# Reading an antibody interface on a terminase small subunit

Target, the terminase small subunit from Streptomycetaceae: MAYYELAKSYRLAQATRTGKKNAKRNIRLHDEVATAVNRQMVSDKRMLGLRALKPSHYVDAAITLVREVPVADLIKAADDFRDQHLGEEGGSASANHYSISTKNDEWLDDMMDELLLANTTGLHGHMINVIVQSLLAQLQAEAPA

Starting antibody Fv: VH: EVQLVESGGGLVQPKGSLKLSCAASGFTFSDYYMNWVRQAPGKGLEWVARIRPGLLGYVTYYADSVKDRFTISRDDSQSMLYLQMNNLKTEDTAMYYCVRGAFDYWGQGTSVTVSS VL: DIQMTQSPASLSASVGETVTITCRASGNIDFVVAWFQQKQGKSPQLLVYNANNLVDGVPSRFSGSGSGTQYSLKINSLQPEDFGSYYCQHNEISSATFGGGTKLEIK

Predicted structure:
Amino acid sequence: MAYYELAKSYRLAQATRTGKKNAKRNIRLHDEVATAVNRQMVSDKRMLGLRALKPSHYVDAAITLVREVPVADLIKAADDFRDQHLGEEGGSASANHYSISTKNDEWLDDMMDELLLANTTGLHGHMINVIVQSLLAQLQAEAPA
Amino acid sequence: EVQLVESGGGLVQPKGSLKLSCAASGFTFSDYYMNWVRQAPGKGLEWVARIRPGLLGYVTYYADSVKDRFTISRDDSQSMLYLQMNNLKTEDTAMYYCVRGAFDYWGQGTSVTVSS
Amino acid sequence: DIQMTQSPASLSASVGETVTITCRASGNIDFVVAWFQQKQGKSPQLLVYNANNLVDGVPSRFSGSGSGTQYSLKINSLQPEDFGSYYCQHNEISSATFGGGTKLEIK
């Protein structure tokens, strides 16, 4: 479940601060996606009492959530995200460094290779945004009304 | 109103097959993980299987006790969840519940009895 | 896989008493614990999710607590409608695990 992966990312990041196992990755999120992460994070901090919760935990958990999804489905979702944002150059996006697990960092490299082989490397940024949106949707679905 | 209605239970002989259905309404079925949970007579709850929503690739998961014998599937266009049960054993005798992903809504269950 | 050890297996109590049901996980599950009530002949009902969050409509005499590997459900001032079976549960992506259950009976 998405909340379990978020909790695991939070716990692993706390241990890694003493053991230095996480990778830093430059990721560009659209402002709407980054804002949605921040809203979810504020709500989860209050609900769960996790004071050191950060956007990095959401990005890391999001990647974990989709590692079993077929690459073709992720490419299609990224393509759909791009089409939904066509004509909006100002769907402004910011690059930030996110601390993620080594396994997820390696998976992102493998994913870039798959995009290269499919001649779709322009979808990399859109794919990451869709992956993050998928986590947020699952967190909301896992919280009973 | 969220509703989950199971059907397809009954009496079946060991090594037989049975397919359970669950009709969902009152929510966007395609957005949710779905589960089957069972309860043998007088016993506790046992999770059986889960299927992810289409956005997450419809990936399926099974309890070890049913792996390779049971198949969970869904039809999002009809808001239906299914459990195909093959090579049934007497220990599969239980009430089977259709359960929404957060375990917040449960059907009334359908009874399966596996006996000679 | 995480194992959930629930105790006690059965409990007798009088109306008005306070009871506590405990669940212990074989590894750290953080806040990812739910509690269910099942009355005889009925489907289970979710009471508490993410360790300490009450579902809307659940009476405030129910409360969940815990951290790490140990979690509890407390029922203050028992009412006649509270008798039944209670289950804890942990969820992961690939599995869900229920505790063995606690049958709460009127004394």
């Amino acid at each position: 479940m998405a909340y379990y992966e978020l909790a695991k990312s939070y716990r692993l990041a706390q241990a890694t601060r003493t053991g230095k196992k996480n990778a830093k990755r430059n990721i560009r999120l659209h402002d709407e996606v980054a804002t949605a992460v921040n809203r979810q994070m504020v709500s989860d901090k209050r609900m769960l009492g996790l004071r050191a919760l950060k956007p990095s935990h959401y990005v890391d958990a999001a990647i974990t959530l989709v590692r079993e999804v077929p690459v073709a489905d992720l490419i299609k979702a990224a393509d759909d995200f791009r089409d939904q944002h066509l004509g909006e150059e100002g769907g402004s996006a910011s690059a930030n460094h996110y601390s993620i697990s080594t396994k997820n960092d390696e998976w992102l490299d493998d994913m870039m290779d798959e995009l290269l082989l499919a001649n779709t490397t322009g979808l990399h940024g859109h794919m990451i945004n869709v992956i993050v949106q998928s986590l947020l949707a699952q967190l909301q679905a896992e919280a009973p009304a | 109103e969220v509703q989950l209605v199971e059907s397809g239970g009954g009496l079946v002989q060991p090594k037989g097959s049975l397919k359970l259905s669950c009709a969902a309404s009152g929510f966007t079925f395609s957005d949710y993980y779905m589960n089957w949970v069972r309860q043998a007579p007088g016993k506790g709850l046992e999770w059986v299987a889960r299927i992810r929503p289409g956005l997450l690739g419809y990936v399926t998961y099974y309890a070890d006790s049913v792996k390779d014998r049971f198949t969970i599937s869904r039809d999002d266009s009809q808001s239906m969840l299914y459990l195909q049960m093959n090579n049934l054993k007497t220990e599969d005798t239980a009430m089977y519940y259709c359960v929404r992903g957060a375990f917040d809504y449960w059907g009334q269950g359908t009874s399966v009895t596996v006996s000679s | 896989d995480i194992q959930m050890t629930q105790s006690p297996a059965s409990l007798s109590a009088s109306v008005g008493e306070t009871v506590t049901i405990t669940c212990r996980a074989s590894g750290n599950i953080d806040f990812v614990v739910a509690w269910f009530q099942q009355k005889q002949g009925k489907s289970p009902q979710l009471l508490v999710y993410n360790a300490n969050n009450l579902v809307d409509g659940v009476p405030s005499r129910f409360s969940g607590s815990g951290s790490g590997t140990q979690y509890s459900l407390k029922i203050n001032s028992l009412q006649p409608e509270d008798f039944g079976s209670y289950y804890c549960q942990h969820n992961e992506i690939s599995s869900a695990t229920f505790g063995g259950g606690t049958k709460l009976e009127i004394k």

The site brings together the target's N-terminal stretch from Met1 to Arg11, a nonpolar patch at Met47 and Leu48, the surface around Leu65 and Glu68, and the last helix with its tail at Pro144. Binder residues are marked HC (heavy chain) or LC (light chain), and unmarked residues are the target's. Numbering runs sequentially along each chain, without an antibody scheme. All structures and binding outcomes here are computed predictions, not laboratory measurements.

## Around the target's N-terminus

LC Glu92, in CDR-L3, rests against Tyr4 and forms a backbone-to-backbone hydrogen bond with Met1. Would LC Glu92Ser compromise the binder's hold?

Yes, it is predicted to do so severely, leaving no reliable bound arrangement. Serine could make the same backbone bond, so the cause may be lost packing against Tyr4.

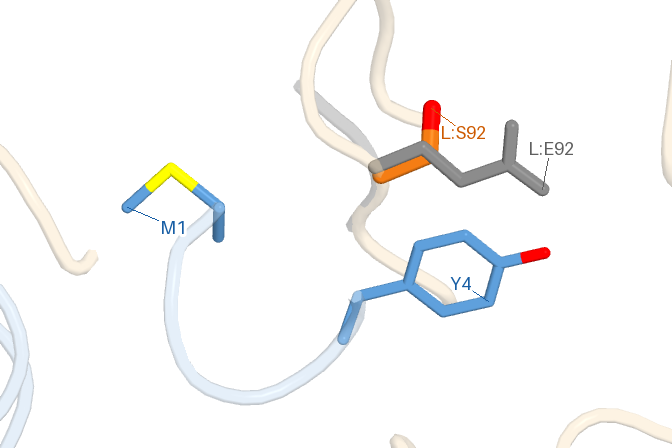
LC Glu92Ser is overlaid on the earlier pose near Met1 and Tyr4, with the old side chain gray, the new one orange and target residues blue. In every panel, a dashed line is a polar contact in that particular model; some don't hold up in repeat predictions, and the text doesn't count them.

HC Tyr33, in CDR-H1, touches Met1 and Gln138. Would HC Tyr33Ser help or hurt?

On its own, it hurts predicted binding badly, and the binder cannot be placed with confidence. The ring's packing seems to matter in these starting surroundings.

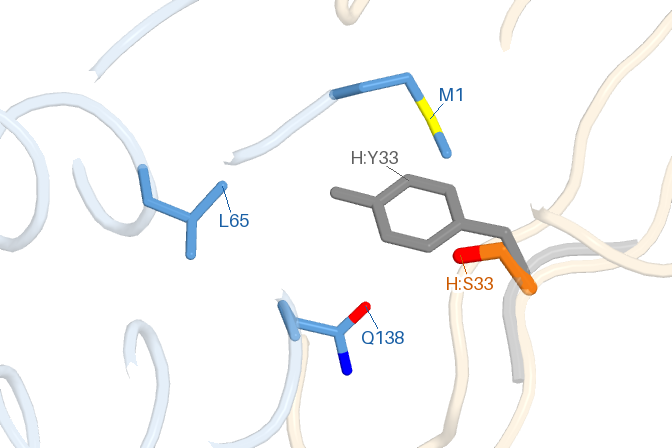
HC Tyr33Ser is overlaid near Met1, Leu65 and Gln138.

LC Phe31, in CDR-L1, lies among Tyr3, Ala7, Leu48 and Leu50, while LC Asn91 meets Met1. Is LC Phe31His/Asn91His a gain, a loss or neutral?

It is a large predicted loss, with no dependable pose. Polar histidine may suit the greasy pocket less well than phenylalanine, but either replacement could be responsible.

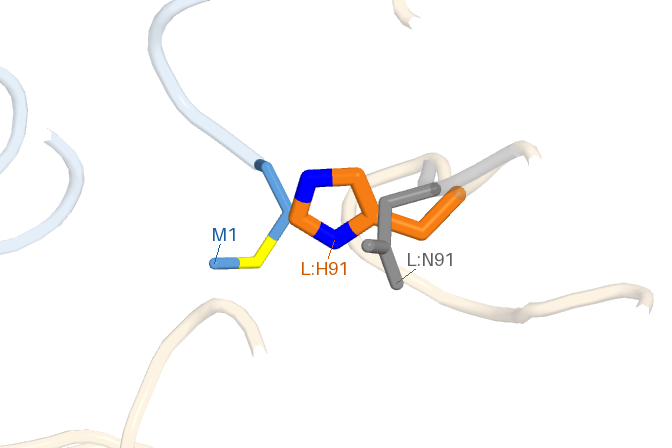
LC Asn91His is overlaid beside Met1.

## Between Met47 and the target's tail

HC Arg52, in CDR-H2, contacts Leu65 and hydrogen-bonds to its backbone. Framework residue LC Tyr49 touches Met47 and Pro144. Would HC Arg52Pro/LC Tyr49Pro weaken the hold?

Yes, the modelled hold is far weaker, and no convincing complex forms. The prolines remove long contacting side chains and may distort the backbone, though their effects cannot be separated.

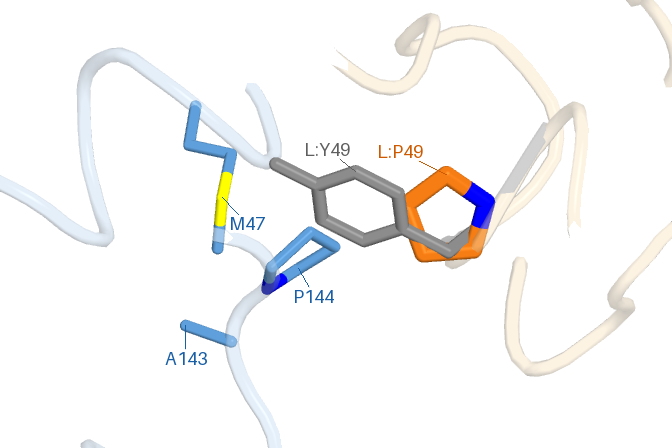
LC Tyr49Pro appears with Met47, Ala143 and Pro144.

LC Tyr49 still spans Met47 and Pro144, and LC Ile93, in CDR-L3, meets Glu5 and Leu65. Does LC Tyr49Trp/Ile93Leu help or hurt?

It is predicted to help, and this candidate becomes the working design. LC Trp49 keeps tyrosine's partners and adds Tyr3 and Ala143, while LC Leu93 only grazes the target. The broad indole plausibly bridges separate target segments, although the gain belongs to the pair.

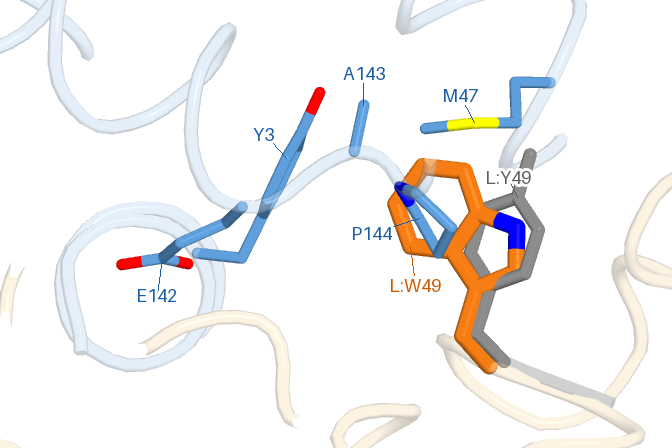
LC Tyr49Trp appears with Tyr3, Met47, Ala143 and Pro144.

LC Trp49 now reaches Tyr3, Met47, Ala143 and Pro144. Is LC Trp49Leu a gain, a loss or neutral?

It is a large computed loss. Leucine keeps only Ala143 and Pro144, and HC Asp104 and LC Leu46 lose Pro144. A new salt bridge from HC Arg52 to Glu68 does not compensate. This position apparently needs reach as well as hydrophobicity.

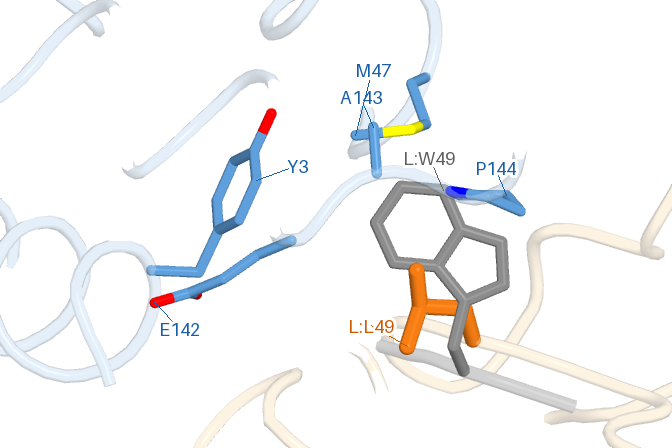
LC Trp49Leu is drawn with Tyr3, Met47, Ala143 and Pro144.

HC Tyr32, in CDR-H1, leans on Ala141. Would HC Tyr32Phe loosen the hold?

Probably not: predicted binding stays about the same, and the replacement is not kept. Phenylalanine preserves the contact, suggesting that the hydroxyl adds little.

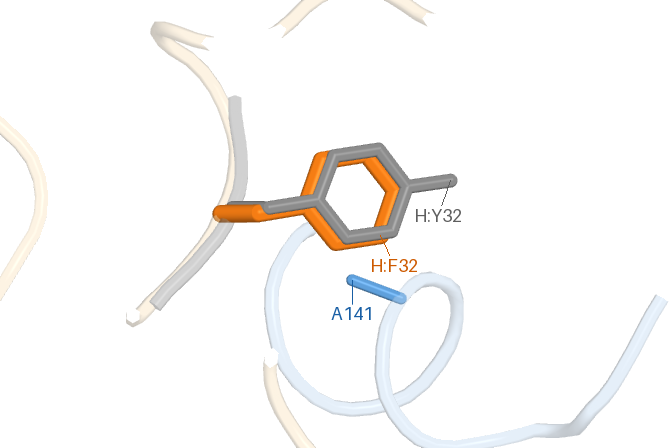
HC Tyr32Phe sits beside Ala141.

LC Val33 has no lasting target contact, LC Trp49 links Tyr3 and Met47 to the tail, and LC Asn91 touches Met1. Would LC Val33Leu/Trp49Tyr/Asn91Ser help or hurt?

It greatly hurts the modelled interaction. LC Tyr49 holds only Pro144, LC Ser91 skims Met1 and Tyr4, and LC Leu33 finds no steady partner. Losing the indole probably contributes, though the other replacements may too.

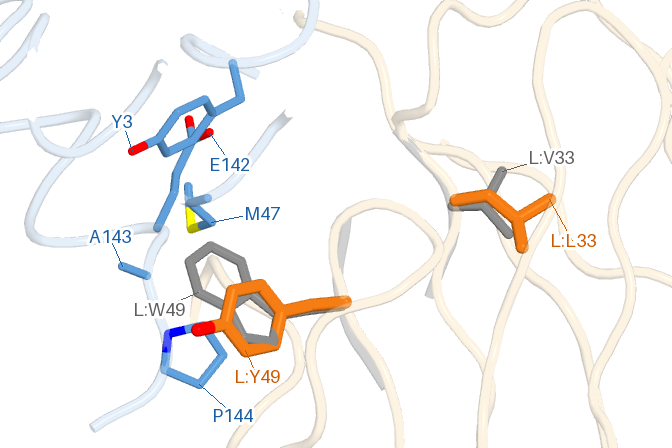
LC Trp49Tyr and LC Val33Leu appear with Tyr3, Met47 and Pro144.

HC Ala102, in CDR-H3, sits against Glu142. Is HC Ala102Gly a gain, a loss or neutral?

It is a predicted gain and joins the working design. Glycine only brushes Met1, Ala141 and Glu142, but HC Asp104 gains a hydrogen bond to the Ala145 backbone. Removing the methyl may let the loop settle against the tail.

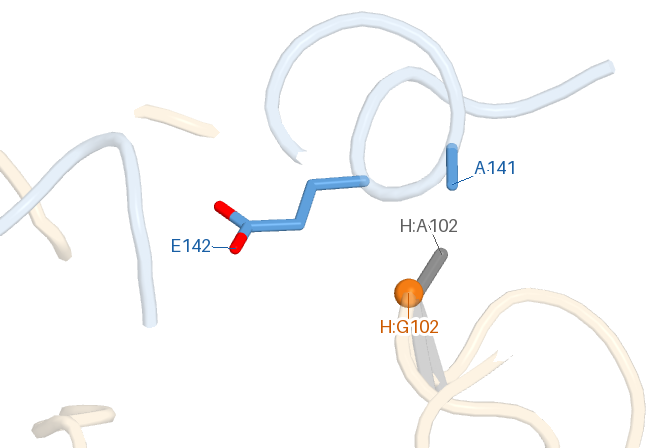
HC Ala102Gly is shown with Ala141 and Glu142.

## The loops surrounding Met1 and Tyr4

HC Tyr33 contacts Met1 and Gln138, LC Asn50 in CDR-L2 meets Leu48, and LC Asn91 touches Met1. Would HC Tyr33Ser/LC Asn50Leu/LC Asn91Asp compromise the hold?

No, the hold is expected to tighten, and all three replacements are carried forward. LC Leu50 nestles among Met1, Tyr3, Met47 and Leu48, LC Asp91 keeps Met1, and HC Ser33 scarcely reaches Gln138. Tyr4 gains a backbone hydrogen bond with LC Asn28 and packing from LC Asp30.

Leucine's fit to this nonpolar patch may offset the missing HC Tyr33 ring, whose removal alone is so costly in the starting design. No single replacement can take the credit.

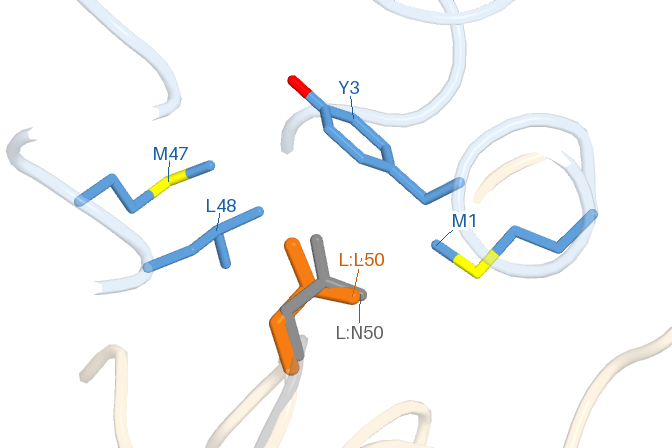
LC Asn50Leu appears with Met1, Tyr3, Met47 and Leu48.

LC Leu93 lightly touches Met1, Glu5, Thr64 and Leu65. Does LC Leu93Phe help or hurt?

It hurts predicted binding. The ring packs against Glu5 and Leu65, but the bond between LC Asn28 and Tyr4 disappears. The added bulk may displace the neighboring loop.

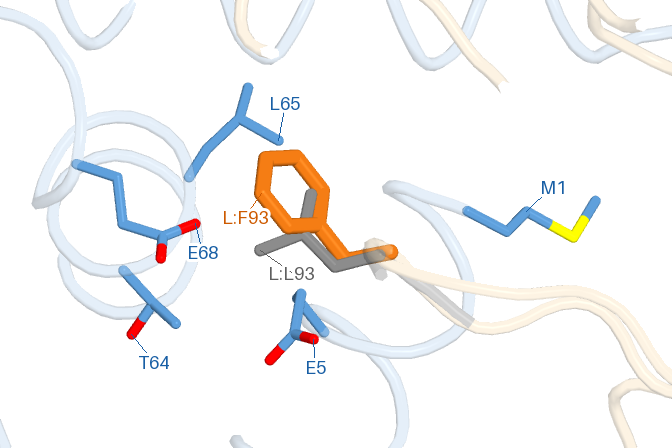
LC Leu93Phe is drawn with Met1, Glu5, Thr64, Leu65 and Glu68.

LC Trp49 and LC Leu50 together cover Met1, Tyr3, Met47, Leu48 and the tail, while LC Asp91 meets Met1. Is LC Trp49Tyr/Leu50Asn/Asp91Ser a gain, a loss or neutral?

It is a large predicted loss, without a trustworthy pose. Shrinking or removing adjacent hydrophobic surfaces is a likely cause, though the change at LC 91 may contribute.

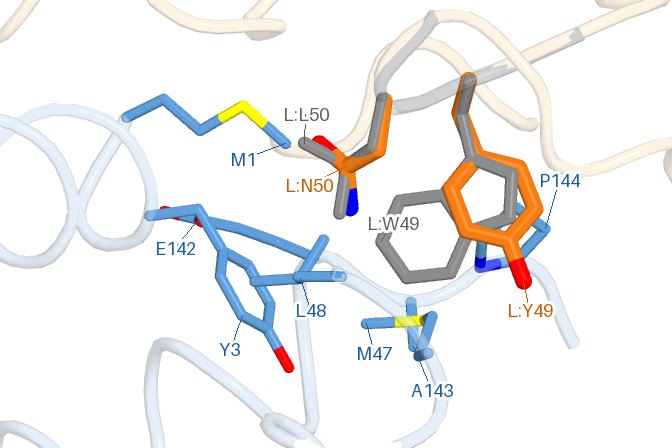
LC Trp49Tyr and LC Leu50Asn are overlaid near Met1, Tyr3, Met47, Leu48 and Pro144.

## CDR-H2 and the light-chain contacts

HC Arg52 bonds to the Leu65 backbone, while LC Glu92 bonds to Met1 and touches Tyr4. Would HC Arg52Val/LC Glu92Pro weaken the hold?

Yes, the computed hold weakens. HC Val52 contacts Met1 instead of Leu65. LC Pro92 keeps Tyr4 but loses the Met1 bond, consistent with proline's missing backbone NH. Either lost bond could matter, as could CDR-L1's reduced contact with Tyr4.

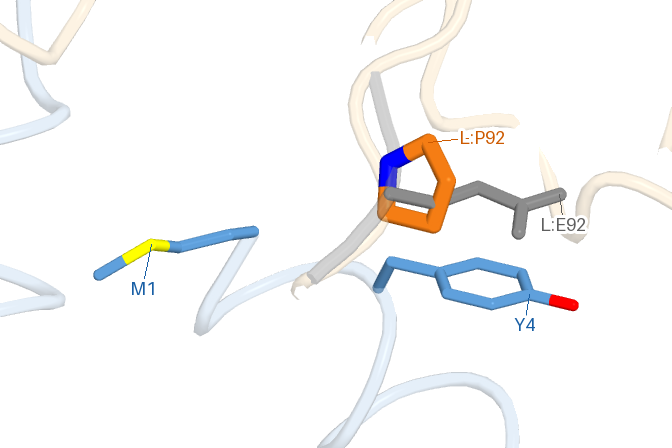
LC Glu92Pro is shown with Met1 and Tyr4.

HC Gly57, in CDR-H2, just skirts Val69, Pro70 and Asp73. Would HC Gly57Leu help or hurt?

It is predicted to hurt. Leucine engages Val69, Asp73 and Leu74, but HC Arg52 loses its packing against Leu65, as do HC Val59 and HC Tyr61 against Glu68. Accommodating a side chain here may reshape the loop.

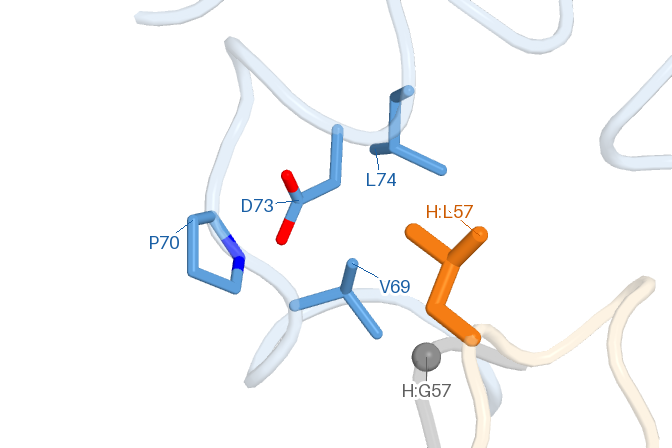
HC Gly57Leu appears with Val69, Pro70, Asp73 and Leu74.

HC Pro53 grazes Gln138, HC Gly57 lies near Val69, and LC Val32 touches Tyr4. Is HC Pro53Ser/HC Gly57Leu/LC Val32Trp a gain, a loss or neutral?

It is a large modelled loss. LC Trp32 reaches Tyr3 and Tyr4, HC Leu57 again meets Val69, Asp73 and Leu74, and HC Ser53 stays marginal. However, the heavy chain loses packing at Leu65 and Ser134 and a hydrogen bond to Gln138. The drop exceeds that of HC Gly57Leu alone, suggesting that one or both of the other replacements add harm.

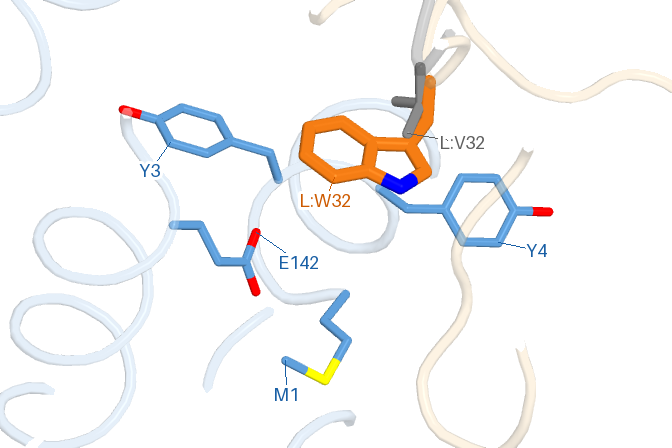
LC Val32Trp is drawn with Met1, Tyr3, Tyr4 and Glu142.

HC Arg50 hardly contacts Met1, while LC Trp49 spans Tyr3, Met47 and the tail. Would HC Arg50Ile/LC Trp49Val compromise the hold?

Yes, the predicted hold is far weaker. LC Val49 retains only Pro144, and HC Ile50 has no steady partner. The binder shifts, losing hydrogen bonds to Gln138 and Leu65. This fits a need for a broad ring at LC 49, though the heavy-chain replacement may share the blame.

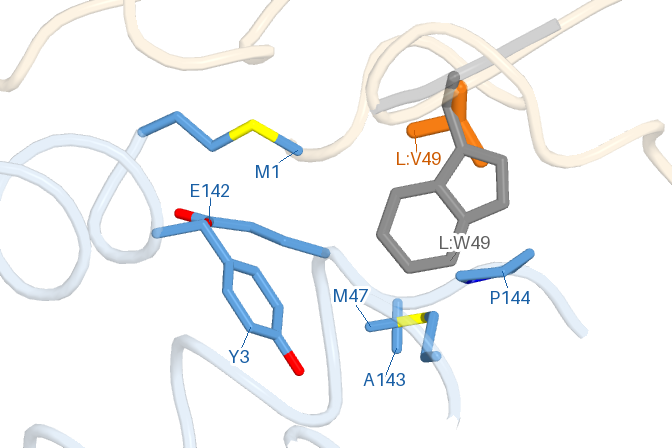
LC Trp49Val appears with Met1, Tyr3, Met47 and Pro144.

## The whole interface

The best design overall carries HC Tyr33Ser/Ala102Gly and LC Tyr49Trp/Asn50Leu/Asn91Asp/Ile93Leu. It is predicted to bind far better than the starting Fv, with a confidently modelled interface.

Final design: VH: EVQLVESGGGLVQPKGSLKLSCAASGFTFSDYSMNWVRQAPGKGLEWVARIRPGLLGYVTYYADSVKDRFTISRDDSQSMLYLQMNNLKTEDTAMYYCVRGGFDYWGQGTSVTVSS VL: DIQMTQSPASLSASVGETVTITCRASGNIDFVVAWFQQKQGKSPQLLVWLANNLVDGVPSRFSGSGSGTQYSLKINSLQPEDFGSYYCQHDELSSATFGGGTKLEIK

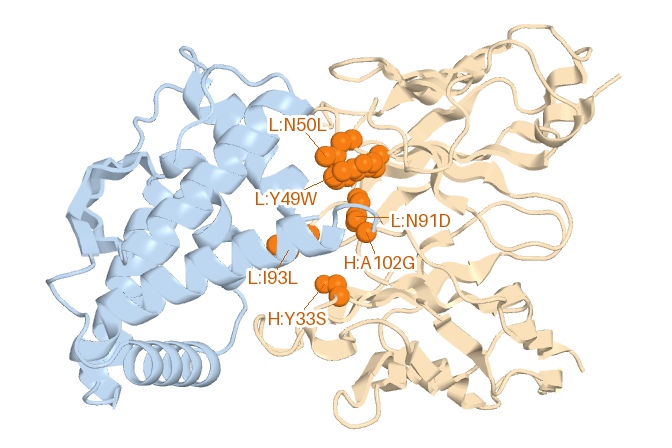
The final complex shows the target in pale blue, the binder in pale orange and side chains that differ from the start as orange spheres.

The predictions most clearly favor tryptophan at LC 49, joining Tyr3 and Met47 to the target's tail. Beside it they favor nonpolar leucine at LC 50, supported only in combination with LC Asp91 and HC Ser33. At HC 102 they prefer glycine, with HC Asp104 bonding to the tail's backbone.

The favored interface also keeps aromatic LC Phe31 against Ala7, Leu48 and Leu50, acidic LC Asp30 paired with Arg11, LC Glu92 at Met1 and Tyr4, and hydrogen bonds from HC Arg52 to Leu65 and HC Tyr61 to Glu68. Either tyrosine or phenylalanine serves at HC 32.

The predictions discourage smaller side chains at LC 49, serine at LC 92, and the tested combinations that put proline at contact positions. They also disfavor extra bulk at HC 57 and LC 93, where new local packing comes at the expense of contacts elsewhere.